# Fitting a Nanobody to an Xcc1710-like Domain

A surface that mixes hydrocarbon with charge poses a chemical problem: a binder must cover the nonpolar groups without stranding polar ones away from water. The site on this target, an Xcc1710-like domain-containing protein from a Gammaproteobacteria bacterium, spread such a mixture across a helix, strands and loops.

Target sequence: MKFTLESSSRVNLIRAYSAAEVRVGEQSVRRSCIVTADALITDWEPLSFAEFSAAHLEPLLALQPELVLLGTGPTQRFPSAALRSAFTARGVGLEAMDLGAACRTFNILVQEERRVAAALFFI

Starting nanobody sequence: EVQLVESGGGLVQAGGSLRLFCAASGFTSSDDVDAWLRQAPGKRREWVALITDSGWRAYAKSVKDRFTISRDNAKNTVSLQMNSLKPEDTAIYFCAKYYAENGELLDSWGQGTQVTVSS

Predicted structure:
Amino acid sequence: MKFTLESSSRVNLIRAYSAAEVRVGEQSVRRSCIVTADALITDWEPLSFAEFSAAHLEPLLALQPELVLLGTGPTQRFPSAALRSAFTARGVGLEAMDLGAACRTFNILVQEERRVAAALFFI
Amino acid sequence: EVQLVESGGGLVQAGGSLRLFCAASGFTSSDDVDAWLRQAPGKRREWVALITDSGWRAYAKSVKDRFTISRDNAKNTVSLQMNSLKPEDTAIYFCAKYYAENGELLDSWGQGTQVTVSS
Repeated sequence: MKFTLESSSRVNLIRAYSAAEVRVGEQSVRRSCIVTADALITDWEPLSFAEFSAAHLEPLLALQPELVLLGTGPTQRFPSAALRSAFTARGVGLEAMDLGAACRTFNILVQEERRVAAALFFI
Repeated sequence: EVQLVESGGGLVQAGGSLRLFCAASGFTSSDDVDAWLRQAPGKRREWVALITDSGWRAYAKSVKDRFTISRDNAKNTVSLQMNSLKPEDTAIYFCAKYYAENGELLDSWGQGTQVTVSS
């Protein structure tokens, strides 16, 4: 049996993804982005996971997440020790996974009123 | 289409344990995310636990350290071990599978299994 889990129409949900695009609600995004229940940030400086560093954290941390899901593109890649330490220093959980897993996990967690942010990279 | 069937629900005394099972059939993918959710009388459905394709597990604050989600890919089953049960855990428990089809993110749910914890 198949049901669609639907909470409030006011939270962002990731509806689709591909190698080059995610659709958040009705908005298509073709670059790295940050998604939370009520925000979609598409002017986030790092364009790839390899480029992502501690210098890029403020737009993400300003959203006050308790957990960041880091979508690392087509396969799981692991953030550096320096990057992980920056999250630990601020008490923010960090879990890296491939883009598809990040999208699916975000949709589950955002609906429970948990402060989760998805930081999504395609490359 | 994925079909899910829960089992293992029942009546249990507070402090007791119960194990739920979810059997999946139909199309499945190794990159699916599996979850358990629950709905208590008069309340909205809430997430309980999830397990990702890489085996990362997360739990709702109310059940952390008491519940354990597990997946057996060979048997295409997901289980939820529930220990130290409280009356507040009384609910219909649903397993759910989150997957993608033709680029769309979809979910499938079982019909639910009742868990009742008496004081």

All structures and binding changes described here were computed from modelled interfaces, not measured. Residues are numbered sequentially along each chain, not by an antibody scheme, and every edit was made in the nanobody.

## 1. Leu106 to Glu

Leu106, in the CDR3 loop, rested against target Lys2. After the edit to Glu, predicted binding was essentially unchanged. The glutamate formed a salt bridge with that lysine, perhaps too exposed to water to add much. The starting design remained the running best.

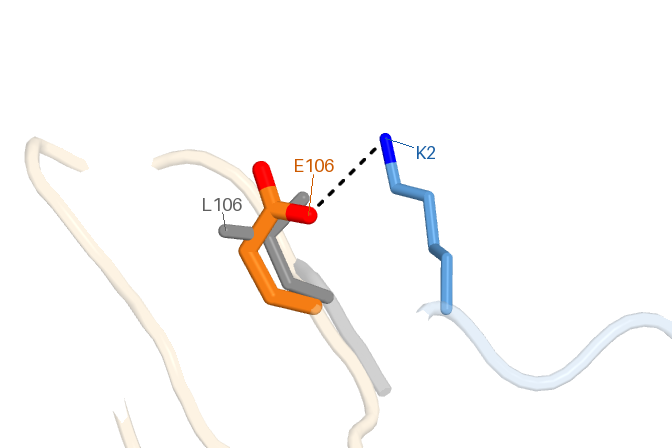
Leu106 to Glu beside target Lys2, with the old side chain gray, the new one orange and the target blue. In every panel, a dashed line is a polar contact in that particular model; the text counts only contacts that most of the models share.

## 2. Leu50 to Tyr

Leu50, in CDR2, lay against Thr105, Ile108 and Leu109 of the target helix. The predicted outcome for Tyr was a large loss of affinity. No reliable binding pose emerged, possibly because the ring was too bulky for this space.

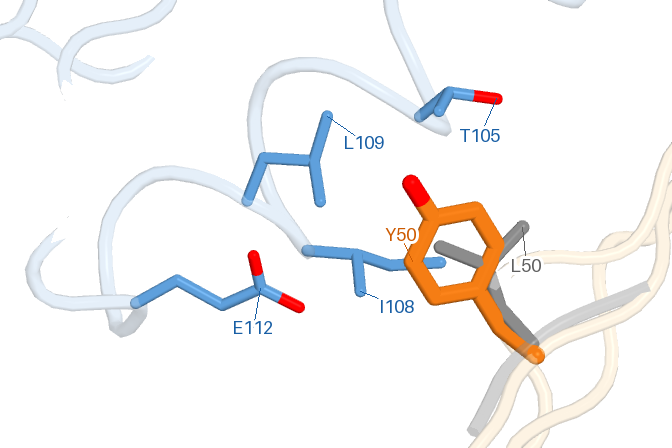
Leu50 to Tyr with target Thr105, Ile108, Leu109 and Glu112.

## 3. Tyr98 to Leu

Tyr98, in CDR3, touched target Arg104 and Ile108. With Leu there, the complex was expected to form less readily. Yet leucine kept both contacts, reached target Leu5 and made a backbone hydrogen bond to Arg104. The contacts did not explain the loss, although a flat ring may simply have fitted better.

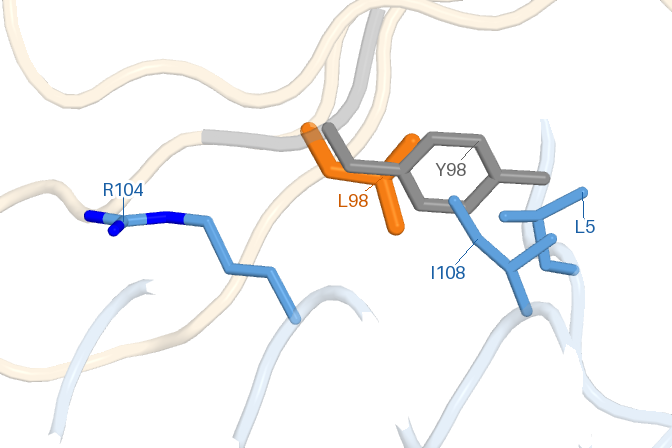
Tyr98 to Leu with target Leu5, Arg104 and Ile108.

## 4. Gly103 to Val

Gly103, in CDR3, was hydrogen-bonded backbone to backbone with Tyr17 on a target strand. On the edit to Val, affinity was predicted to fall sharply. The nanobody could not be placed with confidence, suggesting that strand pairing needed glycine's small size or backbone freedom.

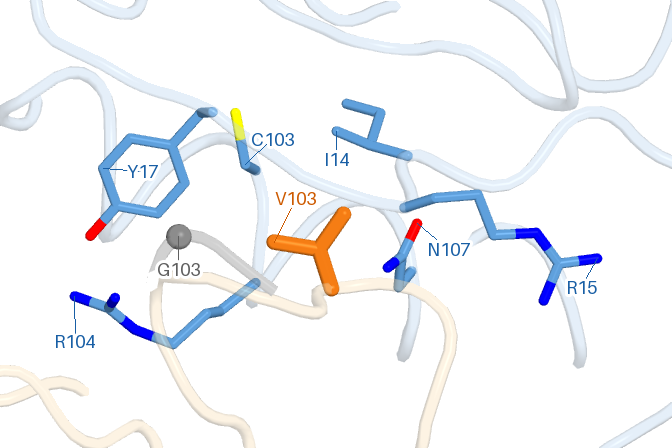
Gly103 to Val, laid onto the earlier design's pose, near target Arg15, Tyr17 and Arg104.

## 5. Leu105 to Asp

Leu105, in CDR3, nestled among target Ile14, Arg15, Tyr17, Cys103 and Arg104, pairing its backbone with that of Arg15. Owing to the edit to Asp, the modelled complex weakened greatly, and its geometry became uncertain. Trading a sheltered hydrocarbon for a carboxylate probably sacrificed packing and drew a charge out of water.

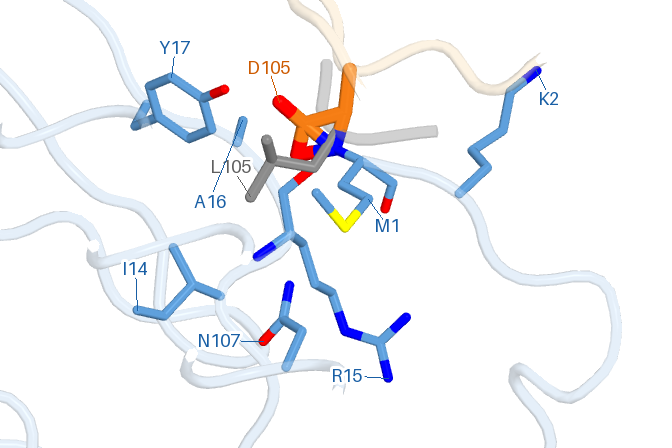
Leu105 to Asp with target Ile14, Arg15, Ala16 and Tyr17.

## 6. Leu106 to Ile

Leu106, the neighbor of target Lys2, was next exchanged for its isomer. Computed binding after the edit was about the same. Isoleucine held no steady target contact, while nanobody Leu105 gained one with target Ala16. Position 106 apparently contributed little.

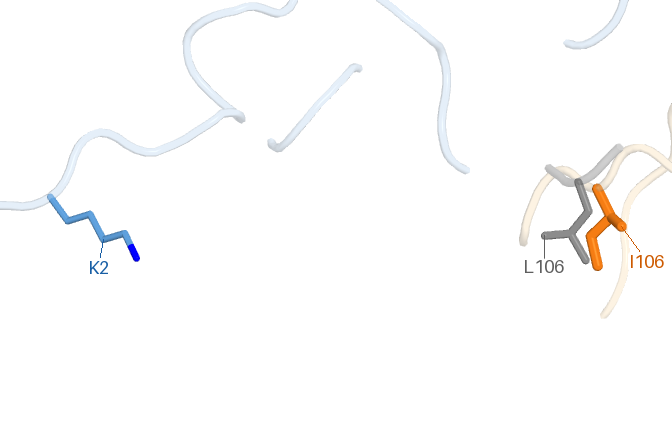
Leu106 to Ile beside target Lys2.

## 7. Tyr99 to Phe

Tyr99, in CDR3, only grazed target Lys2 and Arg104. The prediction for Phe was no appreciable change in affinity. The ring still brushed Arg104, and the hydroxyl appeared dispensable.

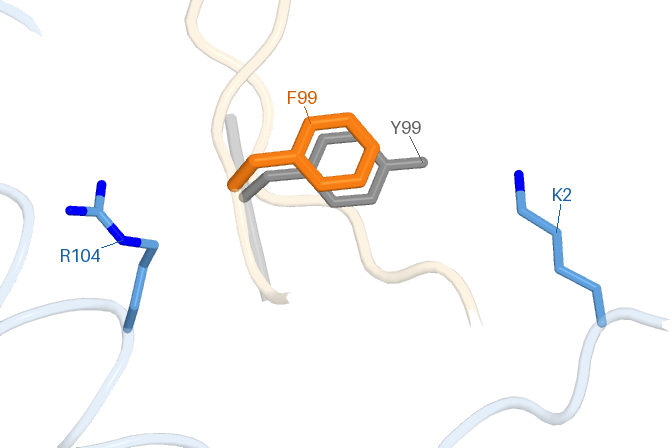
Tyr99 to Phe with target Lys2 and Arg104.

## 8. Leu50 to Phe

This edit put a nonpolar ring where Leu50 met target Thr105, Ile108 and Leu109. The complex was predicted to form far less readily, and no dependable pose was found. Since Phe and Tyr fared alike, ring size or shape was a likelier cause than the hydroxyl.

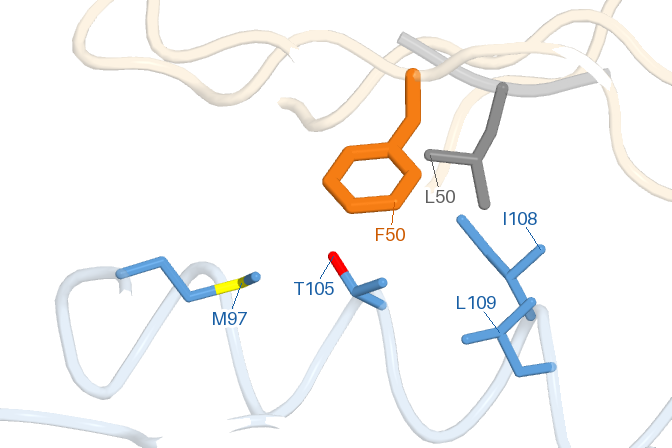
Leu50 to Phe with target Met97, Thr105, Ile108 and Leu109.

## 9. Asp53 to Trp and Ala100 to Val

Asp53, in CDR2, sat near the like charge of target Asp98, and Ala100, in CDR3, touched target Tyr17. With both edits, expected affinity dropped steeply, leaving no trustworthy pose. Added bulk may have crowded the interface, but neither edit could be blamed alone.

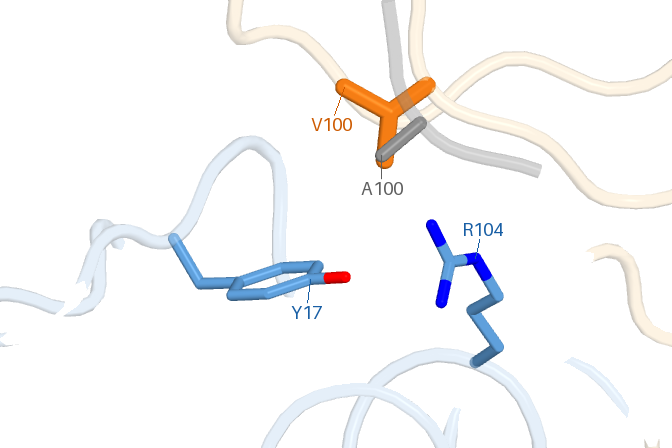
Ala100 to Val with target Tyr17 and Arg104.

## 10. Gly103 to Pro and Leu105 to Tyr

Gly103 and Leu105 paired with the target backbone at Tyr17 and Arg15, respectively. Owing to these edits, the predicted complex became much weaker, with no well-defined arrangement. Proline could have distorted the loop, or tyrosine overfilled leucine's space. The starting design was still the running best.

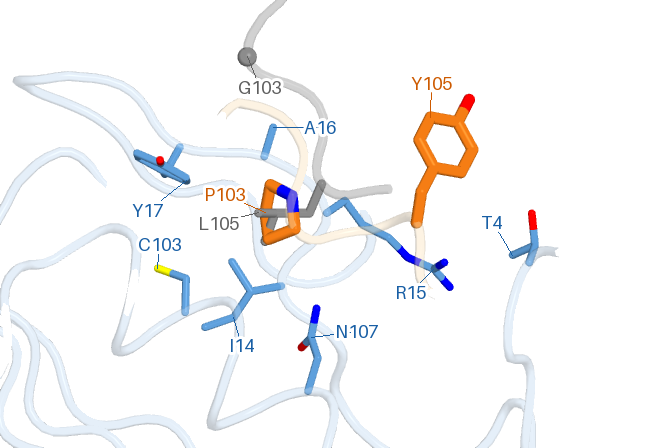
Gly103 to Pro and Leu105 to Tyr, laid onto the earlier design's pose, near target Ile14, Arg15 and Tyr17.

## 11. Asp32 to Ser

Asp32, in CDR1, made only glancing contact with target Arg104. Predicted binding after the edit to Ser improved, and this design became the running best. Serine was similarly peripheral, but Arg104 changed partners on the nanobody, gaining a salt bridge with Asp53 while losing a hydrogen bond to the Asp31 backbone and its contact with Tyr98. The benefit was probably indirect.

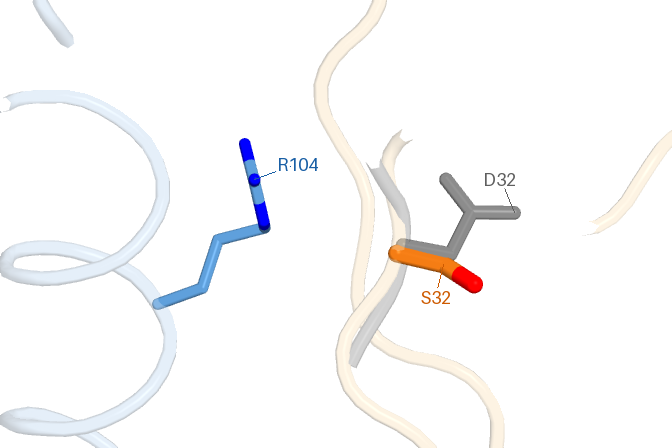
Asp32 to Ser beside target Arg104.

## 12. Asp53 to Asn

Asp53 now bridged to target Arg104 but still lay near target Asp98. The predicted outcome for Asn was a gain of affinity, and it joined Ser32 in the running best. The amide hydrogen-bonded to target Asp98, and nanobody Tyr98 again touched Arg104. Replacing repulsion with a hydrogen bond apparently outweighed the lost salt bridge.

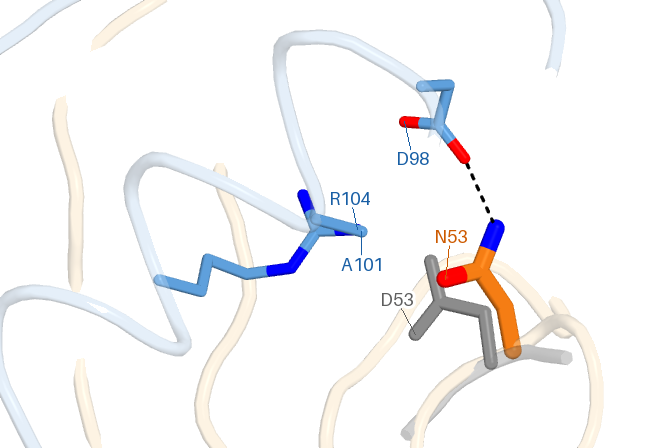
Asp53 to Asn with target Asp98, Ala101 and Arg104.

## 13. Val33 to Thr and Tyr98 to Phe

Val33, in CDR1, and Tyr98 both leaned on target Arg104 and Ile108. With the two edits, the complex was expected to form far more readily, and both entered the running best. Each new residue still touched Ile108, and Thr33 hydrogen-bonded to target Thr105. Relative to the previous design, framework Arg45 and Trp109 also picked up target Phe3, and nanobody Leu105 picked up target Cys103. Threonine plausibly helped by offering a hydroxyl within valine's shape, but the two contributions were not separated.

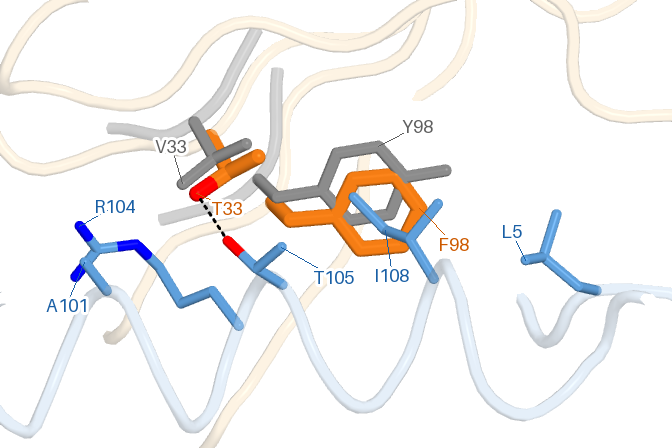
Val33 to Thr and Tyr98 to Phe with target Arg104, Thr105 and Ile108.

## 14. Thr33 to Ala

Thr33 linked to target Thr105 and touched target Ile108. On shortening it to Ala, affinity was predicted to decrease greatly. Alanine merely skimmed those residues and target Arg104, so the loss probably reflected the missing hydrogen bond, packing or both. Thr33 was retained.

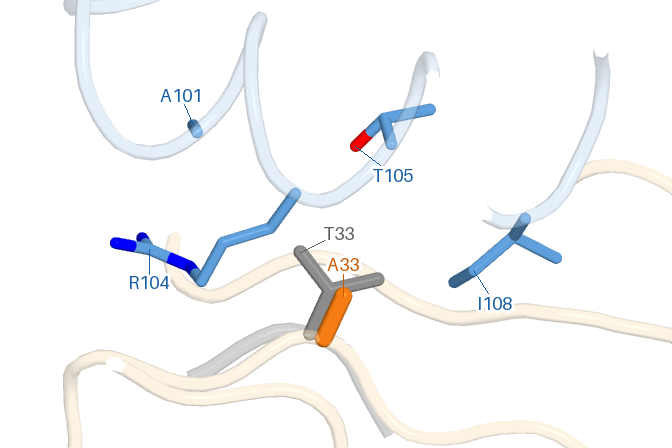
Thr33 to Ala with target Arg104, Thr105 and Ile108.

## 15. Ala100 to Arg

Ala100 rested on target Tyr17. Following the edit to Arg, the modelled complex stayed about as strong as before. Arginine kept that contact and hydrogen-bonded to the Tyr17 backbone, while nanobody Arg45 lost its packing against target Phe3. These changes may have cancelled, and the edit was not kept.

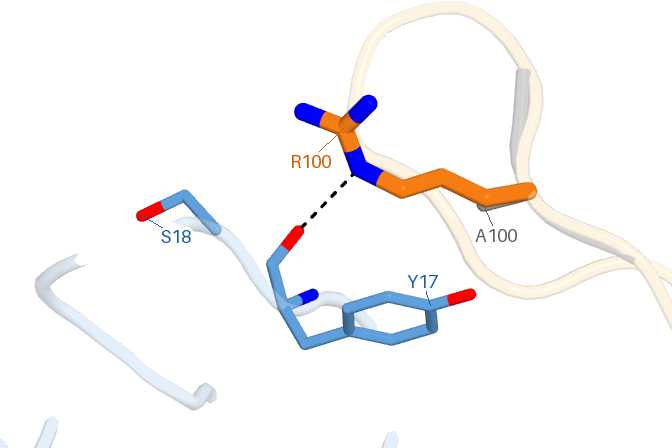
Ala100 to Arg with target Tyr17 and Ser18.

## What the target asked of a binder

Design 13 was the best overall, with far better predicted binding than the start. It carried Asp32 to Ser, Val33 to Thr, Asp53 to Asn and Tyr98 to Phe.

Final sequence: EVQLVESGGGLVQAGGSLRLFCAASGFTSSDSTDAWLRQAPGKRREWVALITNSGWRAYAKSVKDRFTISRDNAKNTVSLQMNSLKPEDTAIYFCAKFYAENGELLDSWGQGTQVTVSS

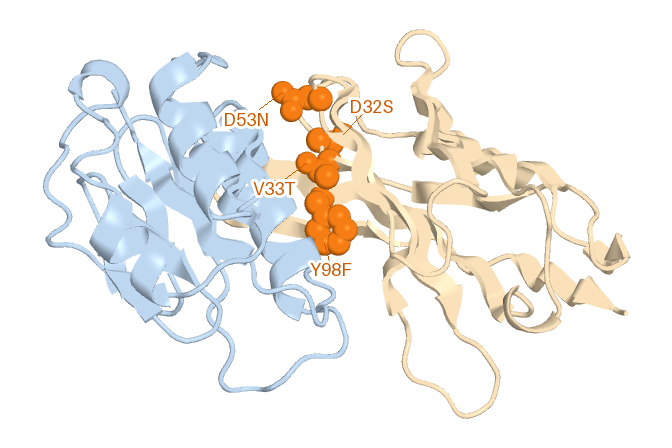
The final complex, with the target pale blue, the nanobody pale orange and the side chains that differ from the start as orange spheres.

Around the target helix, the predictions favored a binder with a small hydroxyl-bearing Thr33, an aliphatic Leu50 and an aromatic ring at 98. They preferred neutral polar residues to aspartate at binder positions 32 and 53. Along the target strand, they favored the nanobody's compact Gly103 and hydrophobic Leu105. Nanobody Trp47, Trp56 and Trp109 supplied further packing, and its Glu104 formed a salt bridge with target Arg23, but these went untested.

Binder positions 99, 100 and 106 tolerated the single edits tried, without gain. The predictions argued against rings at 50, alanine at 33, leucine at 98, added bulk at 103 and a negative charge at 105.